The target was a HicB-like antitoxin domain-containing protein from Cyanophyceae (cyanobacteria), possibly a single domain of it. Its site combined a helical face with neighboring strands and loops, and the binder was a nanobody.

Target sequence: MQNIKTQSKPLEYYLNLPYPITLYPEPDGGYVAEIKDLPGCMTQGETLEEVMANLQDAKHLWLETAYEFGDEIPNLEAKI

Starting nanobody: QVQLVESGGGLVQAGGSLRLSCAASGFTAGVWRMEWYRQAPGKEREGIAAIFDDGHGTRYADSVKGRFTISRDNAKNTVYLQMNSLKPEDTAVYYCNVILSSRSGPMKRYWGQGTQVTVSA

Structure prediction before any mutation:
């Protein structure tokens, strides 16, 4: 059962949602990061600064694609 | 260097068919998603079809659903767009893209140069 009104907000609304981020330090250095609420949104970087920048780019790409094709985008109701 | 090469565009009469191809190369990262977009004169670029690498299926814009079919050959990293029942309104430059993702690098989208499709009345 699909919700045909999941895209009533502008893209910028979703881009600014504070989706939880999970970081995984790697044994040989660097980090993998993902946004679990956005399946497939993950990346890698050698430093915290790099991985966070790459994750923001991945988040932007994930959300743009979902927005363009009308995929459901999770909303973070009452999350602080 | 990532390269995408579109082919199969051209001039066709309304009601006709075309098959577009897009071959992606120049990378070792996994393909997460391949997509077709189009841009008609005076209009913004619009997404029309997408296909996932991991078998989550396909997506279509309402304007092409039932007439266009996206498919891919994973061994060749090539995506196809079969376009049937073409209308003059389908006249546009058609662009493919590939979205690469892996645990060893950044998630990125790469675009092709586009191929023209012209549908005459």
């Amino acid at each position: 059962m699909q919700n045909i009104k999941t895209q009533s907000k502008p893209l910028e609304y979703y881009l600014n949602l504070p989706y939880p981020i999970t970081l995984y330090p790697e044994p040989d250095g660097g980090y993998v990061a993902e946004i679990k609420d956005l399946p497939g949104c993950m990346t890698q970087g050698e430093t915290l600064e790099e991985v966070m920048a790459n994750l923001q780019d991945a988040k932007h790409l994930w959300l743009e694609t979902a927005y363009e094709f009308g995929d459901e985008i999770p909303n973070l109701e009452a999350k602080i | 260097q990532v390269q995408l090469v579109e082919s199969g565009g051209g001039l066709v009469q309304a009601g006709g068919s075309l098959r577009l191809s897009c071959a992606a190369s120049g990378f070792t990262a996994g393909v997460w998603r391949m997509e077709w977009y189009r841009q008609a004169p005076g209009k913004e670029r619009e997404g029309i079809a997408a296909i996932f690498d991991d078998g989550h299926g396909t997506r279509y814009a309402d304007s092409v659903k039932g007439r266009f079919t996206i498919s891919r050959d994973n061994a060749k990293n090539t995506v196809y767009l079969q376009m049937n029942s073409l209308k003059p309104e389908d006249t546009a430059v058609y662009y493919c893209n590939v979205i690469l993702s892996s645990r060893s690098g950044p998630m990125k989208r790469y675009w092709g140069q586009g191929t023209q499709v012209t549908v005459s009345a």

Every structure here, and every gain, loss or lack of effect, was computed rather than measured. Numbering runs sequentially along each chain, without an antibody scheme. Each candidate was compared with the baseline, the best design up to that point, and all replacements were in the nanobody.

## Candidate 1

A50->I changed a CDR2 residue resting against target F69, and M107->I a CDR3 residue against target A58. Predicted binding was greatly reduced. No reliable pose emerged. Isoleucine branches close to the backbone and may have crowded either spot, but the two effects could not be separated.

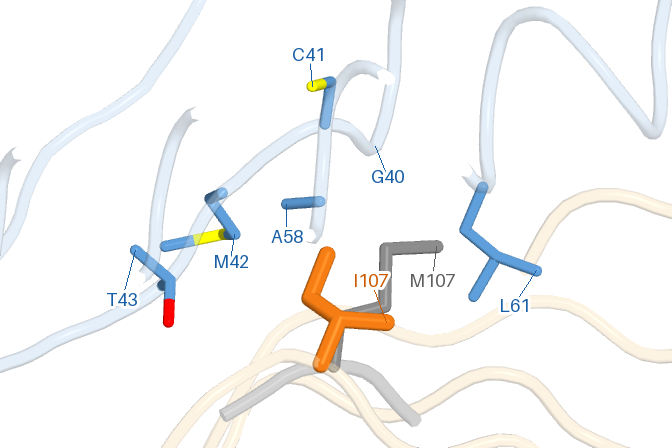
M107->I near target M42, A58 and L61, with the old side chain gray, the new one orange and target residues blue. Each close-up shows one of several predicted models, with close polar atoms joined by dashes; the discussion ignores those that don't recur across predictions.

## Candidate 2

A49->V enlarged a framework residue that only grazed target F69. Predicted binding was essentially unchanged. Valine stayed just as peripheral, and binder P106 lost its contact with target N54 at no evident cost. Alanine was kept.

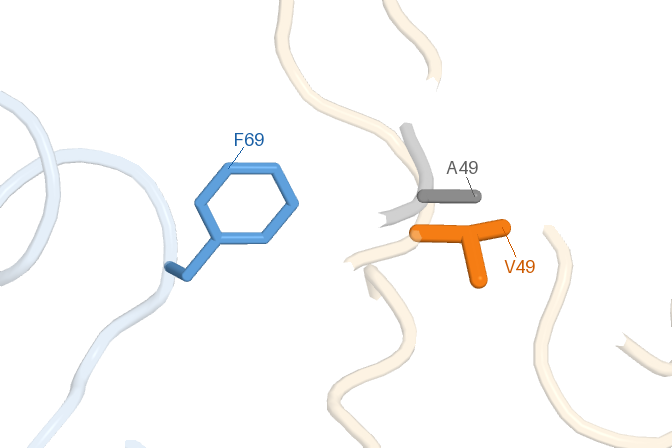
A49->V beside target F69.

## Candidate 3

R103->L and P106->M altered CDR3 residues lying against target V32 and N54, respectively. Computed binding went down sharply, and the complex could not be modelled with confidence. Losing arginine's charge and reach, or proline's hold on the loop's shape, could have been responsible.

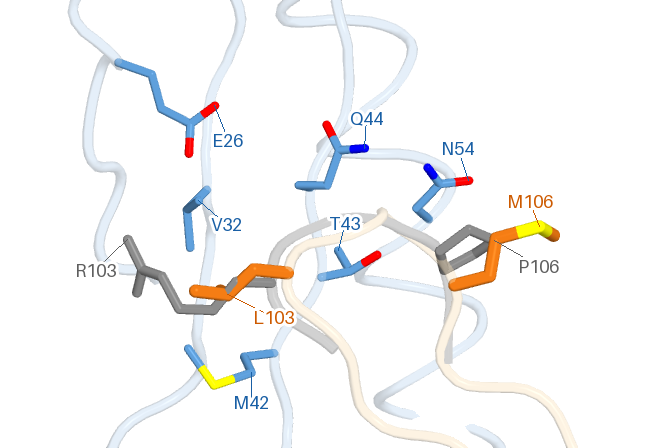
R103->L and P106->M with target E26, V32, M42 and N54.

## Candidate 4

I48->M and A49->Y changed adjacent framework residues, both at the fringe of target F69. The pair was computed to be strongly unfavorable. Without a trustworthy pose, the cause was uncertain. Position 49 had accepted valine, but a tyrosine ring may have exceeded the available room.

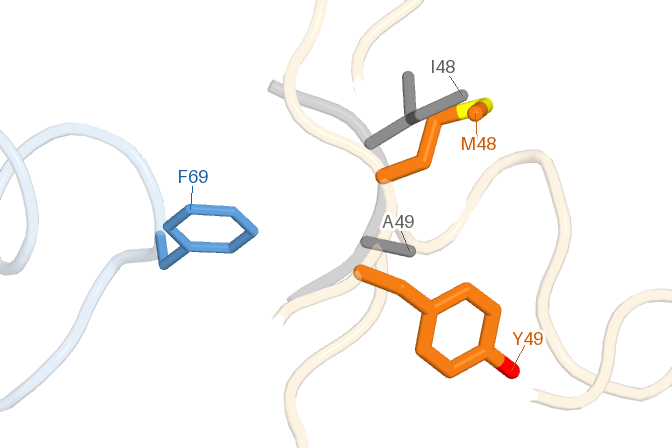
I48->M and A49->Y near target F69.

## Candidate 5

G47->R replaced a framework glycine whose backbone hydrogen-bonded to target E68. It came with G105->L in CDR3, where glycine brushed target T43 and Q44. This candidate was predicted to bind more weakly, and its placement was uncertain. Arginine might seem a natural partner for glutamate, but either new side chain could have obstructed a close approach that glycine allowed.

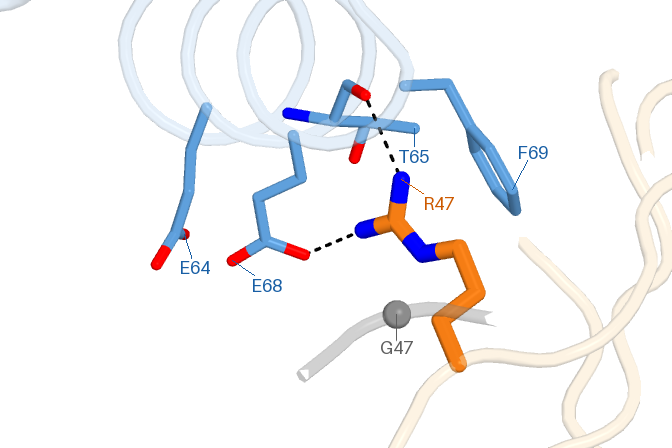
G47->R near target E64, T65, E68 and F69.

## Candidate 6

R103->Y exchanged the arginine against target V32 for an aromatic residue. Predicted binding was reduced. Tyrosine kept that contact and added target M42, while binder R59 settled against target D71. These additions did not explain the decline. Possibly the positive charge mattered, since acidic target E26 lay nearby.

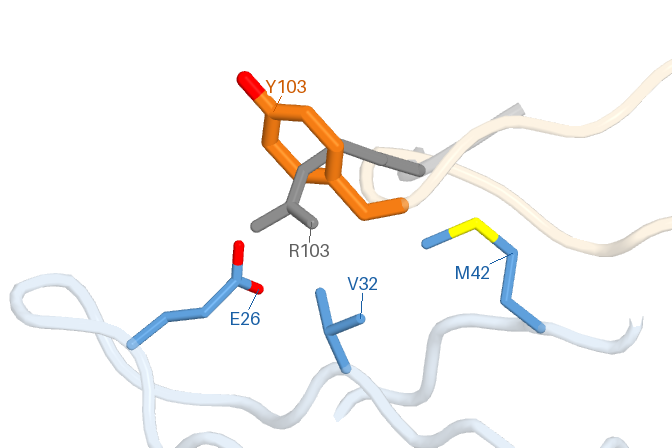
R103->Y with target E26, V32 and M42.

## Candidate 7

S104->T and G105->S modified the CDR3 tip, where S104 skimmed target Q44 and G105 skimmed target T43 and Q44. Predicted binding was greatly improved, and this became the baseline.

The new residues themselves made little contact, T104 with target Q44 and S105 with target M42. Elsewhere, binder R33 gained a hydrogen bond to the backbone of target T65, binder M107 reached target W62, and binder R109 lost its hydrogen bond to T65. A less flexible, better seated loop was a plausible reason, though neither replacement could be credited alone.

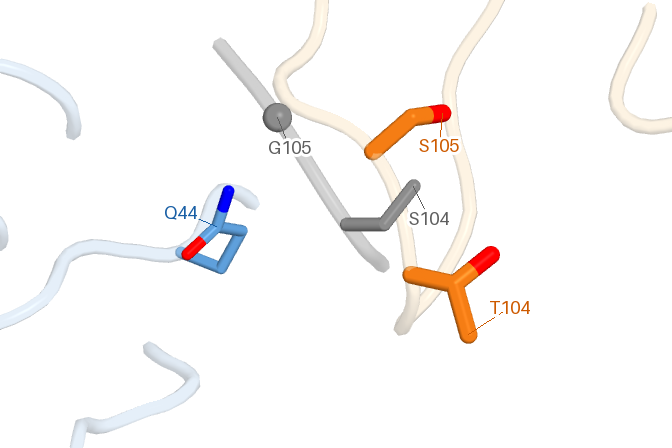
S104->T and G105->S beside target Q44.

## Candidate 8

P106->W replaced a proline now lightly touching target M42, T43 and Q44. M107->W replaced a methionine nestled against target A58, L61 and W62, with a backbone-to-backbone hydrogen bond to target M42. Together they were predicted to be very harmful. No dependable pose was found, perhaps because adjacent tryptophans were too bulky to fit between strand and helix.

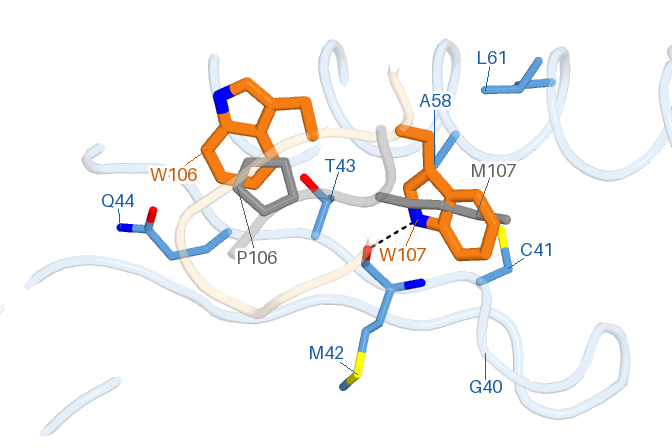
P106->W and M107->W among target M42, T43, Q44, A58 and L61.

## Candidate 9

A49->V was tried on the new baseline, where alanine still sat at the edge of target F69. It was predicted to be harmless, with no real gain. Valine again made only marginal contact and was not carried forward.

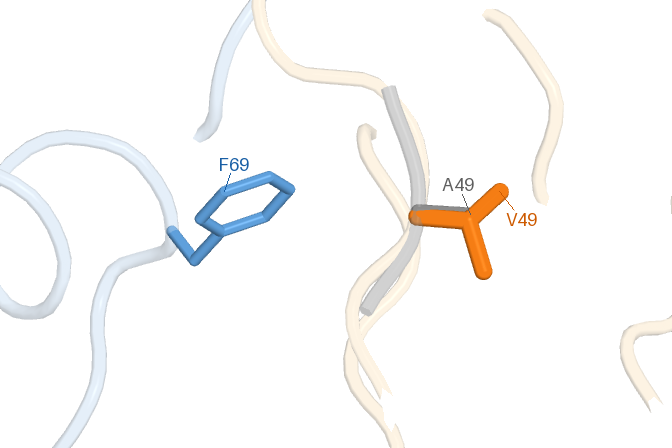
A49->V next to target F69.

## Candidate 10

M107->L changed the residue that met target A58, L61 and W62 and hydrogen-bonded through its backbone to target M42. Computed binding went down. Leucine preserved all these contacts, but binder I99 lost target L61, while binder D62 gained target I4. Methionine's unbranched, flexible chain probably fitted this hydrophobic patch better and left room for its neighbors.

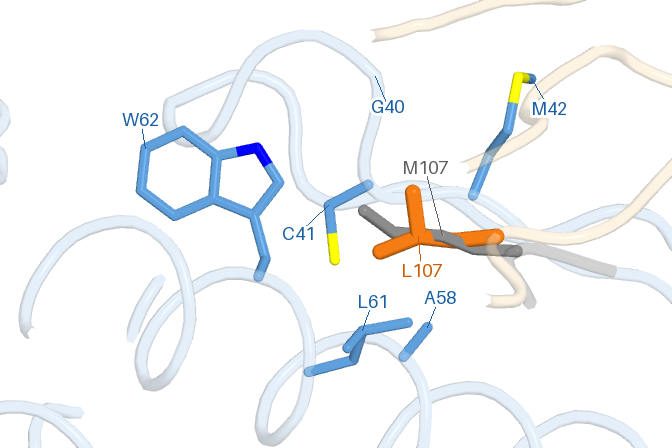
M107->L with target M42, A58, L61 and W62.

## Candidate 11

S101->M replaced a CDR3 serine that hydrogen-bonded to the backbone of target G40. The candidate was predicted to bind far more weakly. Methionine lay against G40 without that bond. Binder M107 lost target W62, and the hydrogen bonding to target T65 shifted from binder R33 back to R109. A long nonpolar side chain may have displaced the loop from a spot suited to a small polar one.

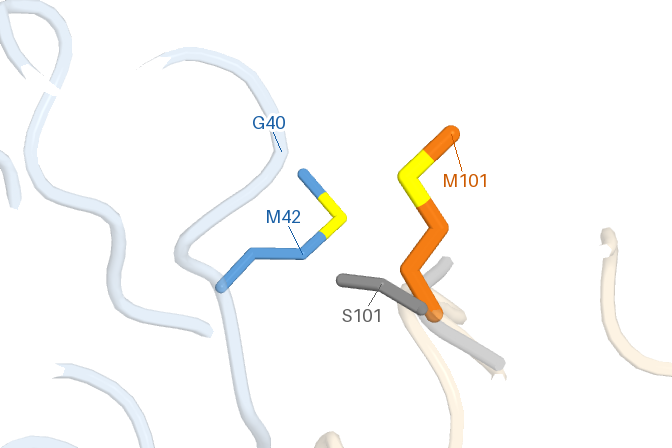
S101->M near target G40 and M42.

## Candidate 12

I48->Q made a framework residue polar where it had only glancing contact with target F69. Predicted binding stayed about the same. Glutamine was equally remote, suggesting that this side chain contributed little to the interface. Isoleucine remained.

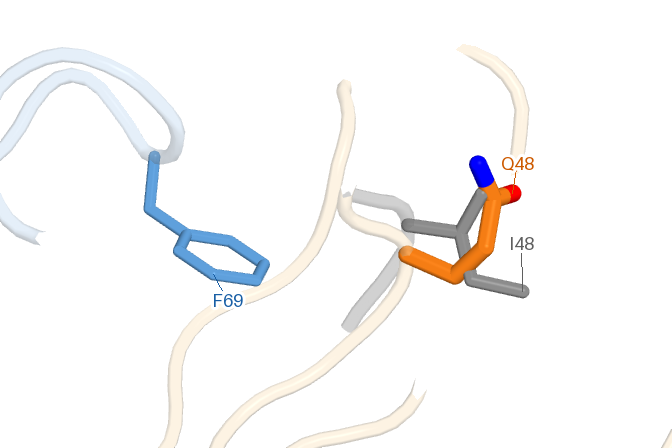
I48->Q near target F69.

## Candidate 13

E46->D shortened an acidic framework residue on the margin of target E68. The effect on computed binding was negligible. Aspartate put its negative charge close to that of E68, but any repulsion was apparently minor. It was not adopted.

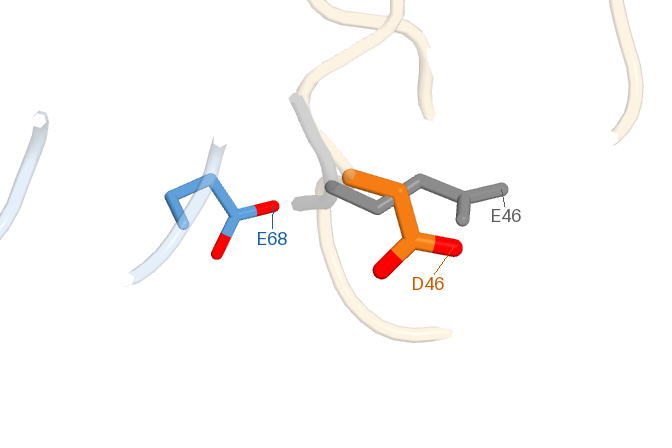
E46->D beside target E68.

## Candidate 14

S102->R put a long, charged side chain where CDR3 just reached target M42. Predicted binding was effectively unchanged, so the baseline stood. Arginine made no closer contact, and binder R103 lost a contact it had with M42. Binder R109 again took over from R33 in hydrogen bonding to target T65, which suggested that this exchange mattered little by itself.

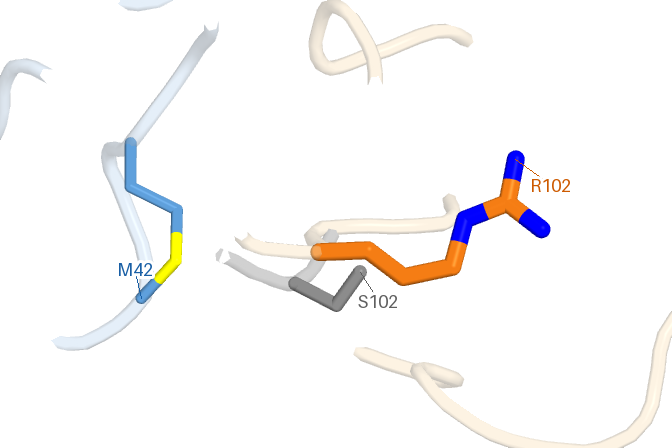
S102->R next to target M42.

## Candidate 15

S102->G removed the side chain from that same serine near target M42. Computed binding went up, making this the new baseline.

G102 formed a backbone-to-backbone hydrogen bond with target Q44, and the backbone of binder M107 bonded to target T43. Binder R33 and S101 lost their bonds to the backbones of target T65 and G40, respectively, and M107 left target W62. Glycine can adopt backbone angles that are difficult for serine or arginine, which probably let the loop align with the target's strand.

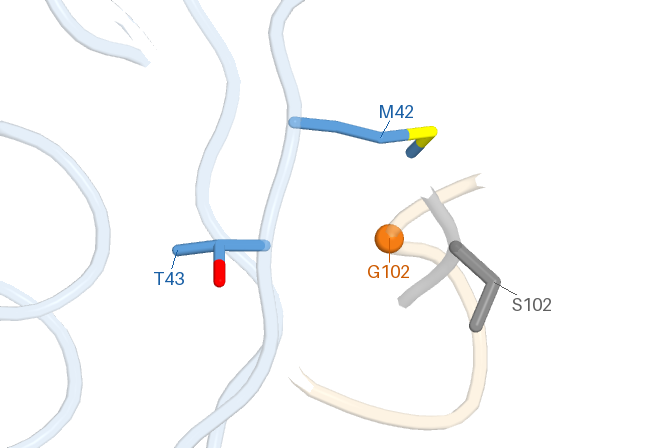
S102->G with target M42 and T43, the old binder laid onto the new pose.

## Candidate 16

A50->L enlarged the alanine against target F69, and R103->L replaced the arginine now against target M42. The combination was computed to be highly unfavorable. Both leucines kept those partners, but binder W32 and R33 lost their packing against target T65, and binder E35 lost its hydrogen bond to it. Extra bulk at position 50 may have pushed CDR1 off the helix, although removing arginine 103 could also have contributed.

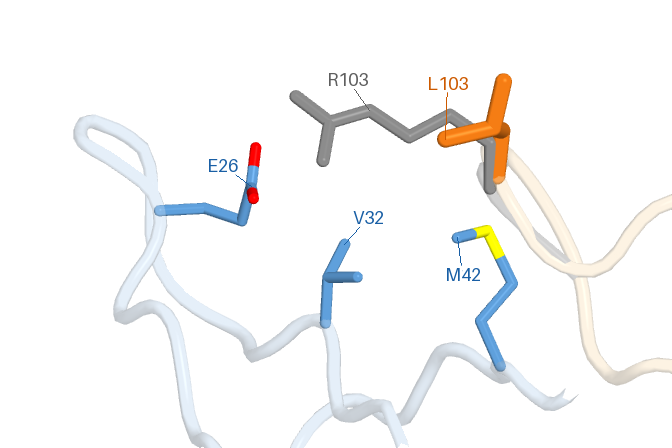
R103->L with target E26, V32 and M42.

## Candidate 17

S105->T added a methyl group to a serine in light contact with target T43 and Q44. Predicted binding was reduced. Threonine also brushed target M42, and binder I99, S101 and M107 picked up target T65, G40 and W62, respectively. However, M107 lost its backbone bond to target T43, and binder R33 no longer lay against T65. Branching may have disturbed the loop's alignment with the strand.

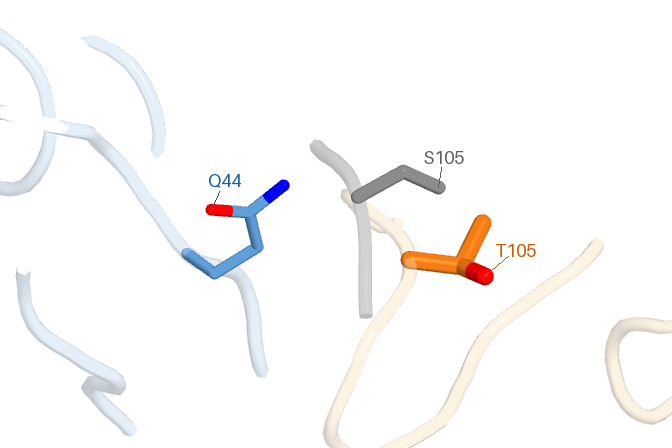
S105->T beside target Q44.

## The resulting design

The best design was candidate 15, carrying S102->G, S104->T and G105->S. It had a confidently modelled interface and was predicted to bind much more tightly than the starting nanobody.

Final sequence: QVQLVESGGGLVQAGGSLRLSCAASGFTAGVWRMEWYRQAPGKEREGIAAIFDDGHGTRYADSVKGRFTISRDNAKNTVYLQMNSLKPEDTAVYYCNVILSGRTSPMKRYWGQGTQVTVSA

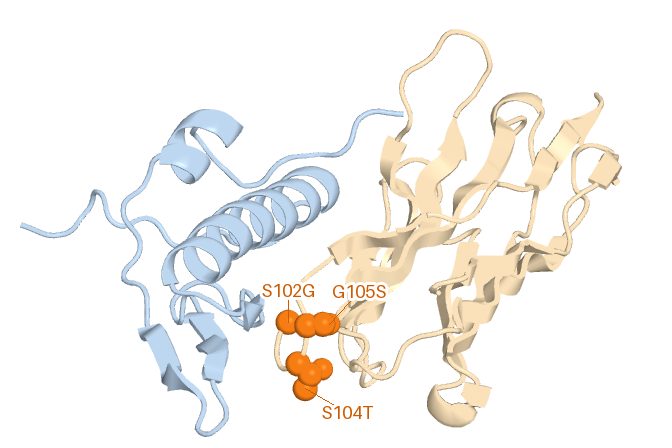
The whole final complex, with the target pale blue, the binder pale orange and side chains that differ from the start as orange spheres.

Along the target's strand, the predictions favored a CDR3 that could make backbone hydrogen bonds to target T43 and Q44. That meant glycine at binder position 102, small polar serine at 101, and the T104 and S105 pair. Binder R103, against target M42, was preferred to tyrosine. The hydrophobic patch at target A58 and L61 suited flexible binder M107, with binder I99 and R109 also covering L61 and P106 meeting target N54.

Farther along the helix, the favored arrangement had aromatic binder W32 against target W62 and T65, with binder R33 and E35 hydrogen-bonding to T65. Binder Y37 and small A50 lay against target F69, the backbone of binder G47 bonded to target E68, and binder R33 and R59 formed salt bridges with target D71.

The predictions argued against methionine at binder position 101, threonine at 105 and leucine at 107. Larger residues at 47, 50 and 106 were also suspect, though tested only in pairs, while the single replacements at 46, 48 and 49 offered nothing. Overall, the predictions favored a well-fitted CDR3 backbone over added hydrophobic bulk.